The target was a DUF4367 domain-containing protein from Qingrenia yutianensis, and the binder was a nanobody.

Target sequence: MQIPNPLVEYKTVDEAKNTLSFDAPVPTFVPDGYKIDYVGTIAGETLQIFYKNGKNEIVFRAAKGSDDISGDYNVYKNTKTVSVNGTDAKYRENVETSGAVWTKDGLTFSVYADTVISEKDASDIIASVK

Starting nanobody: QVQLQESGGGLVQAGGSLRLSCAVSGSISSASTLGWYRQAPGKQREFVASITGSFLKSYRDSVKGRFTISRDNAKNTVYLQMNSLKPEDTAVYYCNALNWVPAGSDEPYLYWGQGTQVTVSS

The two are predicted to dock like this:
């Protein structure tokens, strides 16, 4: 059985955005030392940007709709709602990972890290998505 | 050329545990998605678990809390720890890989292993 889930890498964020049926806002802030490592689309519908700082990763996703698209099913010790510029985001963390999901203007977003990046860094990333 | 080889399957009593391994040979991106699917006789292959990058994990609802996927990028290996096994988990388990490909490339992006049998007796 084949169920293709094509992952297509692009050279730039703009190239990836141009393939989507919506204008995907993207982060303009990431914590110090993180740089774009990969940018691409999932099934031509979801924008995904990987940022790396040495061994550590941050993954951002954007798509149409309101579903949780993070691909994250980790078990979290701490969860809370954080309000960023009038948008509520669900922030969550455990010992090893942290992230947030939110919706705005018919789009759904996630940002997740393989470290605990703090509630403040998560909020700053969310506020920077334009 | 990417090849996937599963191991660790076998016979186990209900409530028992198994750990599956999938060795990946060849070049695969650290940002790729590796996963496990399973297929029982006469049924469609179904998603079990996946890991994207080093940490983004996803599970089929019926295995959440019992199965854990993990990835060792240094060894190019993905694992599936299966606890509290039930007869309904009996299947051939397949490792798969979804690798990023450059736009316009005709390189393969989807790879499957040969499968390993897991049998859970009641």
């Amino acid at each position: 059985m084949q169920i293709p889930n094509p992952l297509v890498e692009y050279k730039t964020v703009d190239e990836a955005k141009n393939t989507l049926s919506f204008d995907a806002p993207v982060p303009t802030f990431v914590p110090d030392g993180y740089k774009i490592d990969y940018v691409g689309t999932i099934a031509g519908e979801t924008l995904q940007i990987f940022y790396k700082n040495g061994k550590n990763e941050i993954v951002f996703r954007a798509a149409k709709g309101s579903d949780d698209i993070s691909g994250d099913y980790n078990v979290y010790k701490n969860t809370k709602t954080v309000s960023v510029n009038g948008t509520d985001a669900k922030y969550r963390e455990n010992v090893e990972t942290s992230g947030a999901v939110w919706t705005k203007d018919g789009l759904t977003f996630s940002v997740y890290a393989d470290t605990v990046i703090s509630e403040k860094d998560a909020s700053d990333i969310i506020a920077s998505v334009k | 050329q990417v090849q996937l080889q599963e191991s660790g399957g076998g016979l186990v009593q209900a409530g028992g545990s198994l750990r599956l391994s999938c060795a990946v040979s060849g070049s695969i991106s650290s940002a790729s998605t590796l996963g496990w699917y399973r297929q029982a006789p006469g049924k469609q292959r179904e998603f079990v678990a996946s890991i994207t990058g080093s940490f983004l994990k996803s599970y089929r609802d019926s295995v959440k809390g019992r199965f854990t996927i993990s990835r060792d990028n240094a060894k190019n290996t993905v694992y599936l720890q299966m606890n509290s096994l039930k007869p309904e988990d009996t299947a051939v388990y397949y490792c798969n890989a979804l690798n990023w490909v450059p736009a316009g490339s005709d390189e393969p992006y989807l790879y499957w292993g040969q499968g390993t049998q897991v049998t859970v007796s009641s």

The site spanned several target strands and loops. CDR1 lay against target Tyr38, Phe50 and Lys52, CDR2 against a patch including Glu57, Tyr73, Tyr112 and Asp114, and CDR3 along Pro4 to Tyr10. Numbering is sequential along each chain, not by an antibody scheme, and all mutations were in the nanobody. All structures and effects on binding were computed, not measured.

## Variant 1

Ser29→Arg/Gly53→Ala was predicted to destabilize the complex relative to the starting design. In CDR1, Ser29 had hydrogen-bonded to target Tyr38 and rested against it, while Gly53 in CDR2 had only grazed target Phe50 and Glu57. The variant could not be placed reliably, so a lost hydrogen bond and crowding at position 53 both remained possible causes.

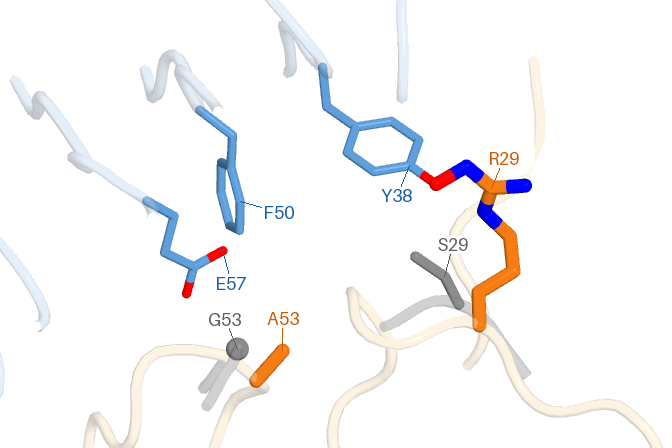
Ser29→Arg/Gly53→Ala near target Tyr38, Phe50 and Glu57, with old side chains gray, new ones orange and target residues blue. Here and below, any dashes link polar atoms that lie close in one sampled model; the discussion ignores those that don't recur across predictions.

## Variant 2

Ala31→Trp left predicted stability about the same and was not kept. The CDR1 alanine had touched target Tyr38 and Phe50. Tryptophan retained both, reached Lys52, Glu57 and Val59, and hydrogen-bonded to Asp37, while binder Trp100 lost contact with target Glu9. The position had room for a large ring, but filling it brought no net benefit.

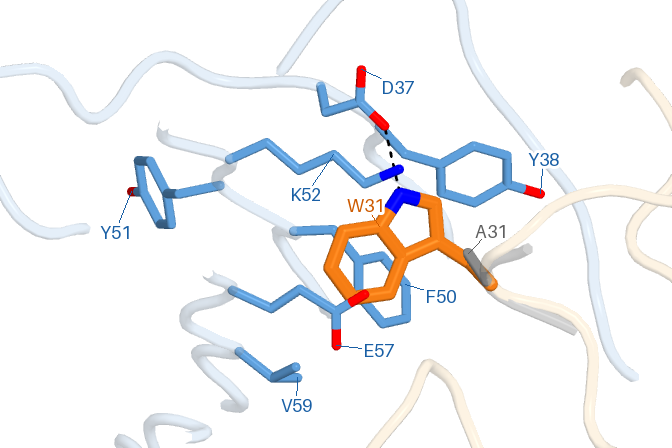
Ala31→Trp among target Asp37, Tyr38, Phe50, Lys52, Glu57 and Val59.

## Variant 3

Ala31→Thr/Tyr109→Ile was disfavored by the calculation. Ala31 had sat against target Tyr38 and Phe50, and Tyr109 in CDR3 against target Pro4, Asn5 and Pro6. No dependable binding geometry emerged. Aromatic rings pack well on proline, so losing the tyrosine may have mattered, though the β-branched threonine could also have contributed.

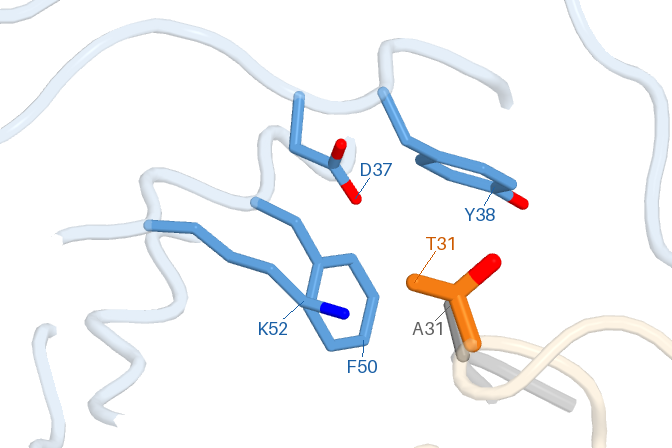
Ala31→Thr beside target Asp37, Tyr38, Phe50 and Lys52.

## Variant 4

Leu56→Tyr/Tyr109→Ile was predicted to destabilize the complex severely. Leu56 in CDR2 had nestled among target Val59, Asp72 and Tyr112, and the new contacts were uncertain. The loss exceeded that of variant 3, which shared Ile109, hinting that a longer, rigid ring fitted poorly at position 56.

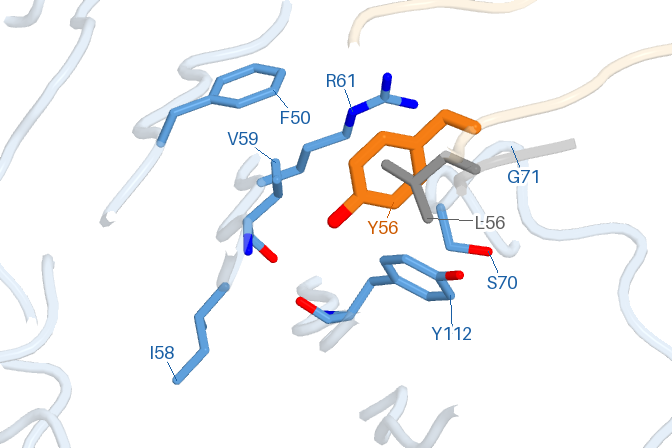
Leu56→Tyr near target Phe50, Val59, Arg61 and Tyr112.

## Variant 5

Ser58→Leu/Trp100→Arg was predicted to stabilize the complex and became the best design so far. In CDR3, Trp100 had covered target Leu7, Val8, Glu9, Gly40, Thr41 and Gln48. Arginine instead lay against Glu9 and Tyr38 and formed a salt bridge with Glu9. In CDR2, leucine contacted target Tyr73, as serine had. Elsewhere, binder Ser30 gained a hydrogen bond to target Asp37, and binder Leu98 and Leu110 reached target Pro4. Charge pairing was a plausible source of the gain, but neither mutation was tested alone.

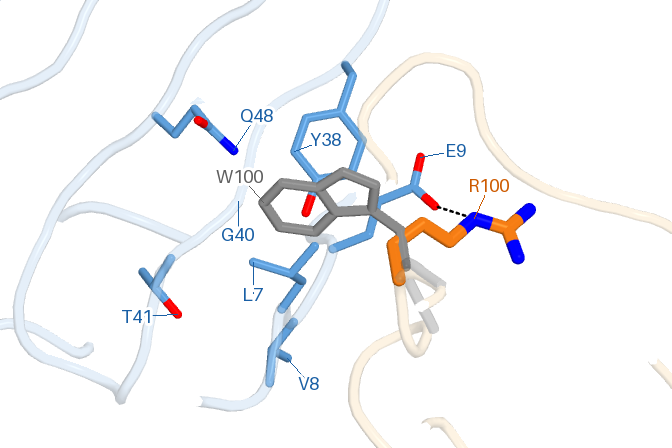
Trp100→Arg with target Leu7, Glu9, Tyr38 and Gln48.

## Variant 6

Phe55→Lys/Val101→Asn, added to variant 5, was strongly disfavored. Phe55 in CDR2 had contacted target Glu57, Val59, Thr97, Tyr112, Ala113 and Asp114. Val101 in CDR3 had paired backbone to backbone with target Leu7 and Glu9. Asparagine suits an extended strand less well than valine and may have disturbed that pairing, although the model offered no trustworthy structure to check.

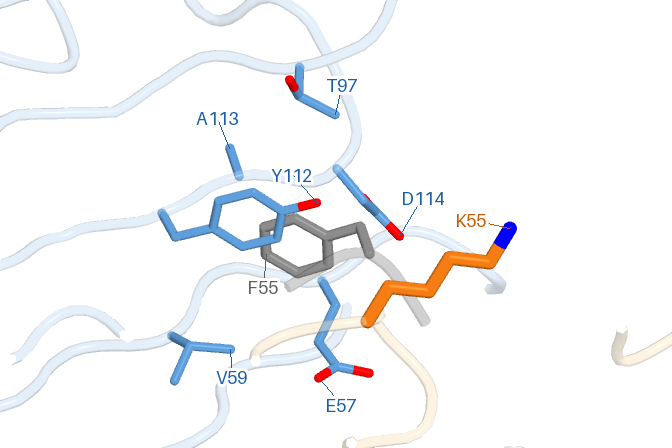
Phe55→Lys among target Glu57, Val59, Thr97, Tyr112 and Asp114.

## Variant 7

Leu98→Phe alone was predicted to destabilize the complex greatly. This CDR3 leucine had fitted against target Pro4, Asn5 and Leu7, and its replacement left the nanobody's placement uncertain. Since both residues are hydrophobic, size or shape was the likelier problem.

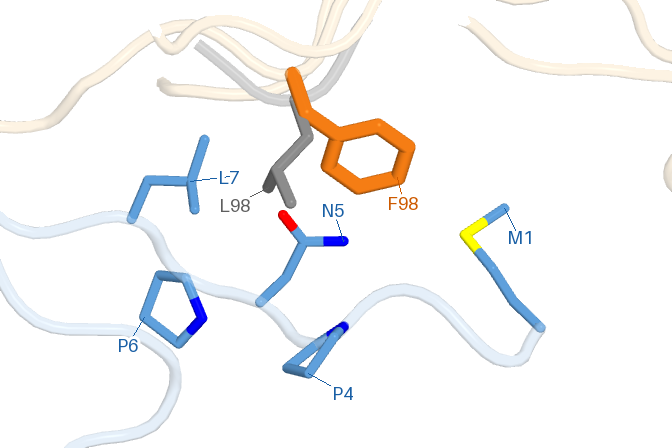
Leu98→Phe beside target Met1, Pro4, Asn5, Pro6 and Leu7.

## Variant 8

With Phe55→Lys/Leu58→Lys, the design was heavily disfavored against variant 5. Two positive charges entered CDR2, replacing the ring beside target Tyr112 and the leucine on target Tyr73. Without a reliable structure, the loss could not be assigned to either lysine or to their combination.

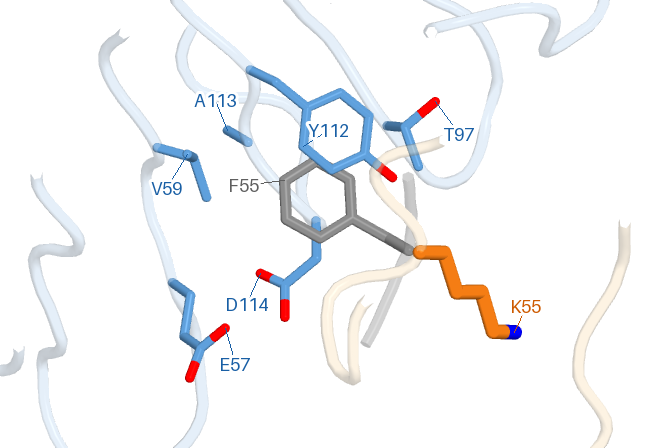
Phe55→Lys near target Val59, Thr97, Tyr112 and Asp114.

## Variant 9

Thr52→Val/Val101→Asn was strongly disfavored by the calculation. Thr52 in CDR2 had only skimmed target Gln48, Phe50 and Arg61, whereas Val101 had paired with the target strand. The new geometry was unresolved. A second large loss involving Asn101 cast suspicion on it without isolating it.

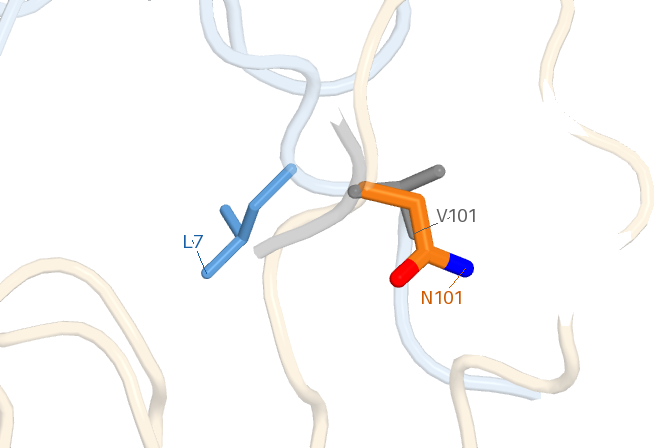
Val101→Asn beside target Leu7, with the variant overlaid on the earlier design's pose.

## Variant 10

Phe55→Arg/Ala103→Asn was predicted to destabilize the complex sharply. Ala103 in CDR3 had made a backbone hydrogen bond with target Glu9 and leaned on Tyr10. A larger, polar residue might have upset this fit, or arginine might have sat badly in the former place of Phe55 near target Tyr112. The model was too uncertain to distinguish these.

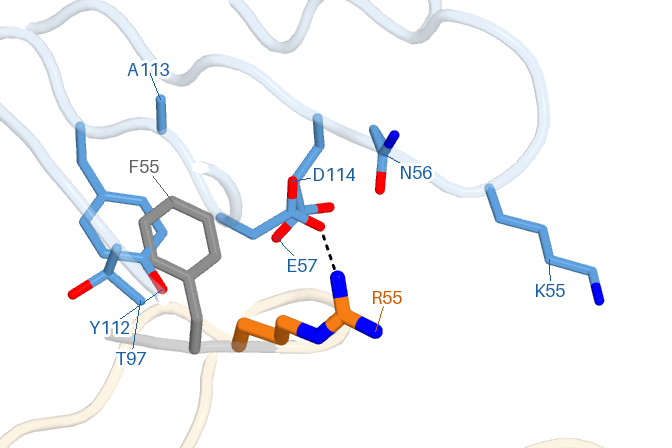
Phe55→Arg near target Glu57, Thr97, Tyr112 and Asp114.

## Variant 11

Thr52→Val/Leu58→Lys was favored over variant 5 and became the best design so far. Val52 remained in marginal contact with target Phe50 and Arg61, and Lys58 stayed on target Tyr73, as its long aliphatic stem allows. Binder Ser54 gained a hydrogen bond to target Asp114, and Arg100 reached target Leu7. In exchange, binder Ser30 lost its bond to target Asp37, while target Tyr73 lost its backbone bond with binder Lys57 and its contact with binder Lys64. These mixed changes did not clearly explain the gain.

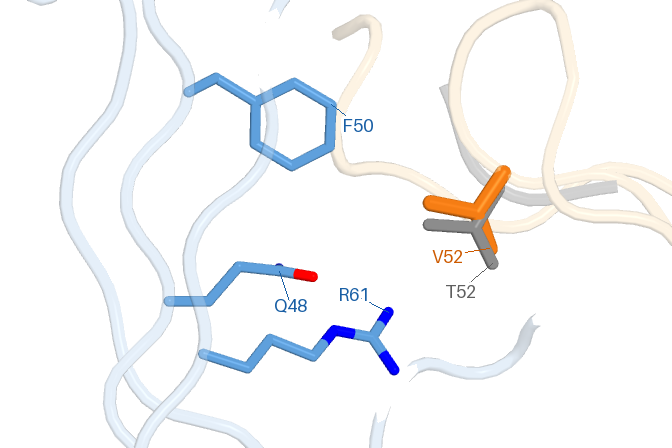
Thr52→Val near target Gln48, Phe50 and Arg61.

## Variant 12

Arg100→Lys was disfavored relative to variant 11. Lysine kept the salt bridge to target Glu9 and the packing against Leu7, Glu9 and Tyr38, and binder Leu98 gained contact with target Asn5. The contacts did not account for the loss, though arginine's broad, flat guanidinium group may have fitted better.

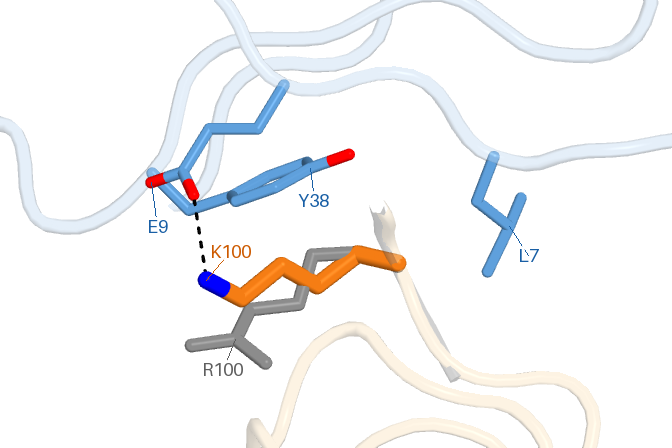
Arg100→Lys with target Leu7, Glu9 and Tyr38.

## Variant 13

Phe55→Lys on its own was predicted to stabilize the complex, replacing variant 11 as the best design so far. Lysine gave up the ring's contacts with target Glu57, Val59, Tyr112 and Ala113 but kept Thr97 and Asp114. It hydrogen-bonded to the Asp114 backbone, and its own backbone bonded to target Asn74. Binder Leu56 shifted from target Val59 to Tyr112. Polar bonds beside an acidic residue apparently outweighed the lost packing.

Context mattered: this design differed from the heavily disfavored variant 8 only by Thr52→Val. Valine was therefore decisive alongside these two lysines, for reasons its sparse contacts did not reveal.

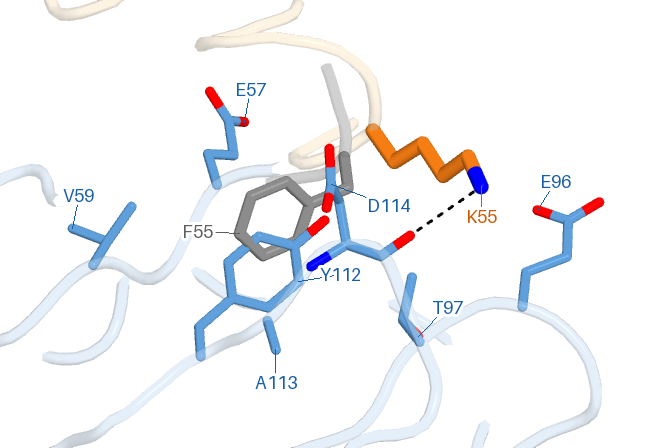
Phe55→Lys among target Glu57, Glu96, Thr97, Tyr112 and Asp114.

## Variant 14

Ser29→Asp/Asn99→Asp was strongly disfavored against variant 13. Before and after, position 29 only brushed target Tyr38, and position 99 in CDR3 only brushed target Leu7. However, binder Ser30 lost target Phe50 and binder Arg100 lost target Leu7, while the framework gained contacts with target Met1 and Gln2. Repulsion from a surface already bearing several acidic residues was one possible cause.

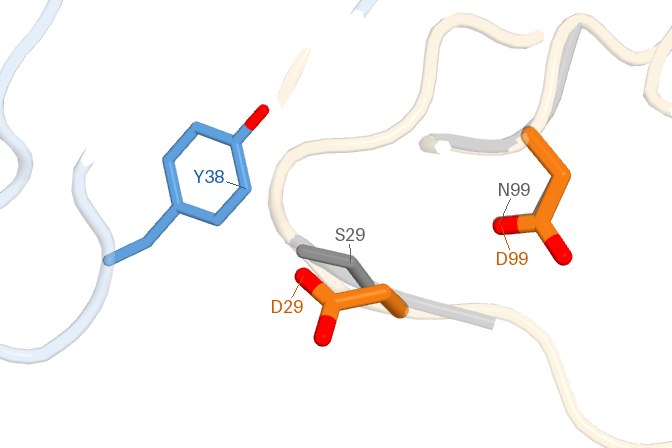
Ser29→Asp/Asn99→Asp with target Tyr38.

## Variant 15

Lys55→His was predicted to destabilize the complex. Histidine still touched target Thr97 and Asp114, but the hydrogen bonds to Asn74 and the Asp114 backbone disappeared. Shorter and mostly neutral, it seemed to offer neither lysine's polar bonds nor phenylalanine's broad packing.

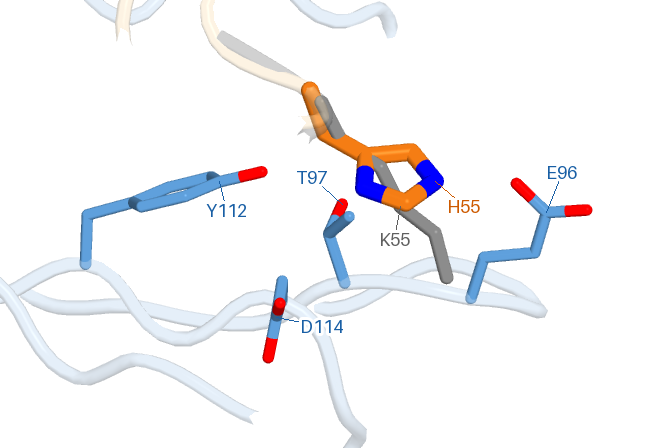
Lys55→His near target Glu96, Thr97, Tyr112 and Asp114.

## Variant 16

Gly53→Leu/Leu56→Trp was heavily disfavored by the calculation. Gly53 had lain just within reach of target Glu57, and Leu56 against target Asp72 and Tyr112. No convincing arrangement was found. Crowding in CDR2 would fit this result and those of variants 1 and 4, though neither position was ever changed alone.

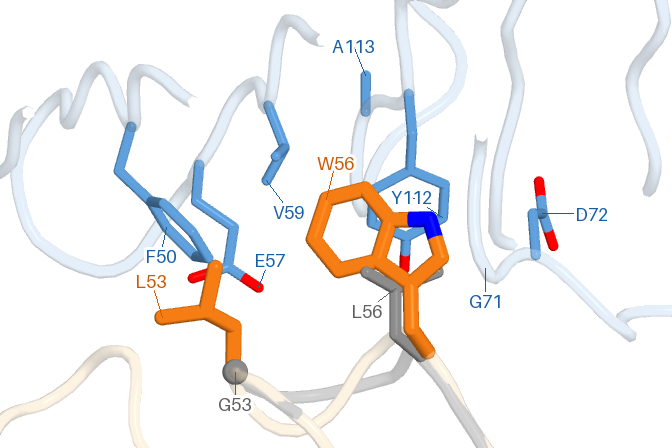
Gly53→Leu/Leu56→Trp overlaid on the earlier design's pose, near target Phe50, Glu57, Asp72 and Tyr112.

## Variant 17

For Thr33→Met/Asn99→Tyr, the prediction was a large destabilization. Thr33 in CDR1 and Asn99 had both made only glancing contact with target Leu7. The variant's placement was unreliable and the cause unclear, but the larger side chains may have crowded Leu7 or reshaped the binder's loops.

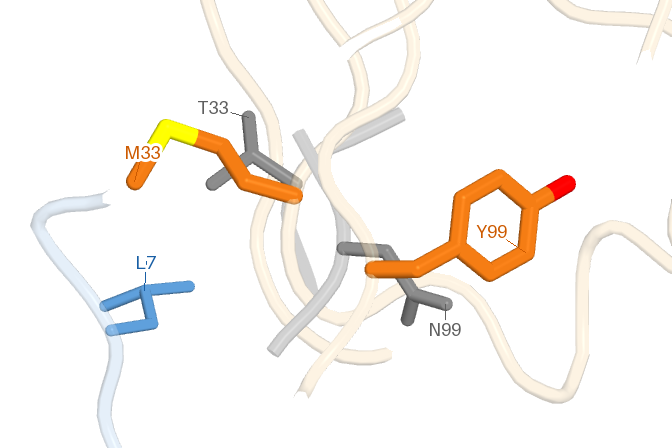
Thr33→Met/Asn99→Tyr with target Leu7.

## Variant 18

Lys55→Phe/Arg100→Tyr was predicted to destabilize the complex substantially. Phe55 recovered broad packing but lost the hydrogen bonds of Lys55. Tyr100 lay along target Leu7, Val8 and Glu9 and hydrogen-bonded to Gln48, without the salt bridge. Among other shifts, binder Ser54 lost its bond to target Asp114. Reverting position 55 alone would merely have restored variant 11, so the size of the loss suggested that Tyr100 also cost something.

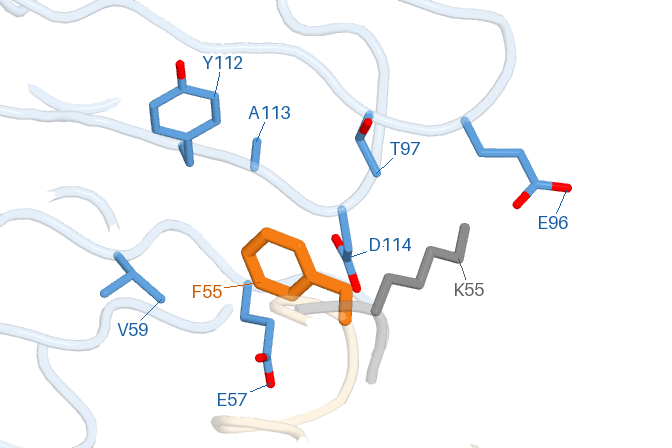
Lys55→Phe among target Glu57, Val59, Thr97, Tyr112 and Asp114.

## Final design

Variant 13 was the best overall and was strongly favored over the start by the calculation. It carried Thr52→Val/Phe55→Lys/Ser58→Lys/Trp100→Arg.

Final nanobody: QVQLQESGGGLVQAGGSLRLSCAVSGSISSASTLGWYRQAPGKQREFVASIVGSKLKKYRDSVKGRFTISRDNAKNTVYLQMNSLKPEDTAVYYCNALNRVPAGSDEPYLYWGQGTQVTVSS

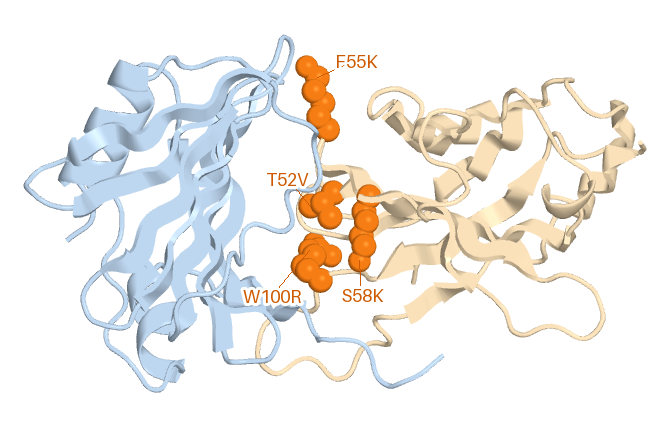
The whole final complex, with the target pale blue, the binder pale orange and side chains that differ from the start as orange spheres.

## What the predictions favored

In CDR3, the predictions favored backbone pairing of Val101 and Ala103 with the target strand at Leu7 and Glu9, and leucine at 98 against target Pro4 and Leu7. At position 100, arginine paired with target Glu9 was preferred even to lysine.

In CDR2, they favored Ser54 hydrogen-bonding to target Glu57 and Asp114, leucine at 56 against target Asp72 and Tyr112, and a side chain at 58 able to lie on target Tyr73. Lysine at 55, beside target Asp114, was favored in the presence of Val52 and Lys58. In CDR1, small Ser30 and Ala31 sufficed against target Tyr38, Phe50 and Lys52, and tryptophan at 31 added no net benefit.

Single mutations argued against phenylalanine at 98 and histidine at 55. Paired mutations argued, less conclusively, against extra bulk at 33, 53, 56 or 99, acidic residues at 29 and 99, tyrosine at 100, isoleucine at 109, and asparagine at the strand-pairing positions 101 and 103.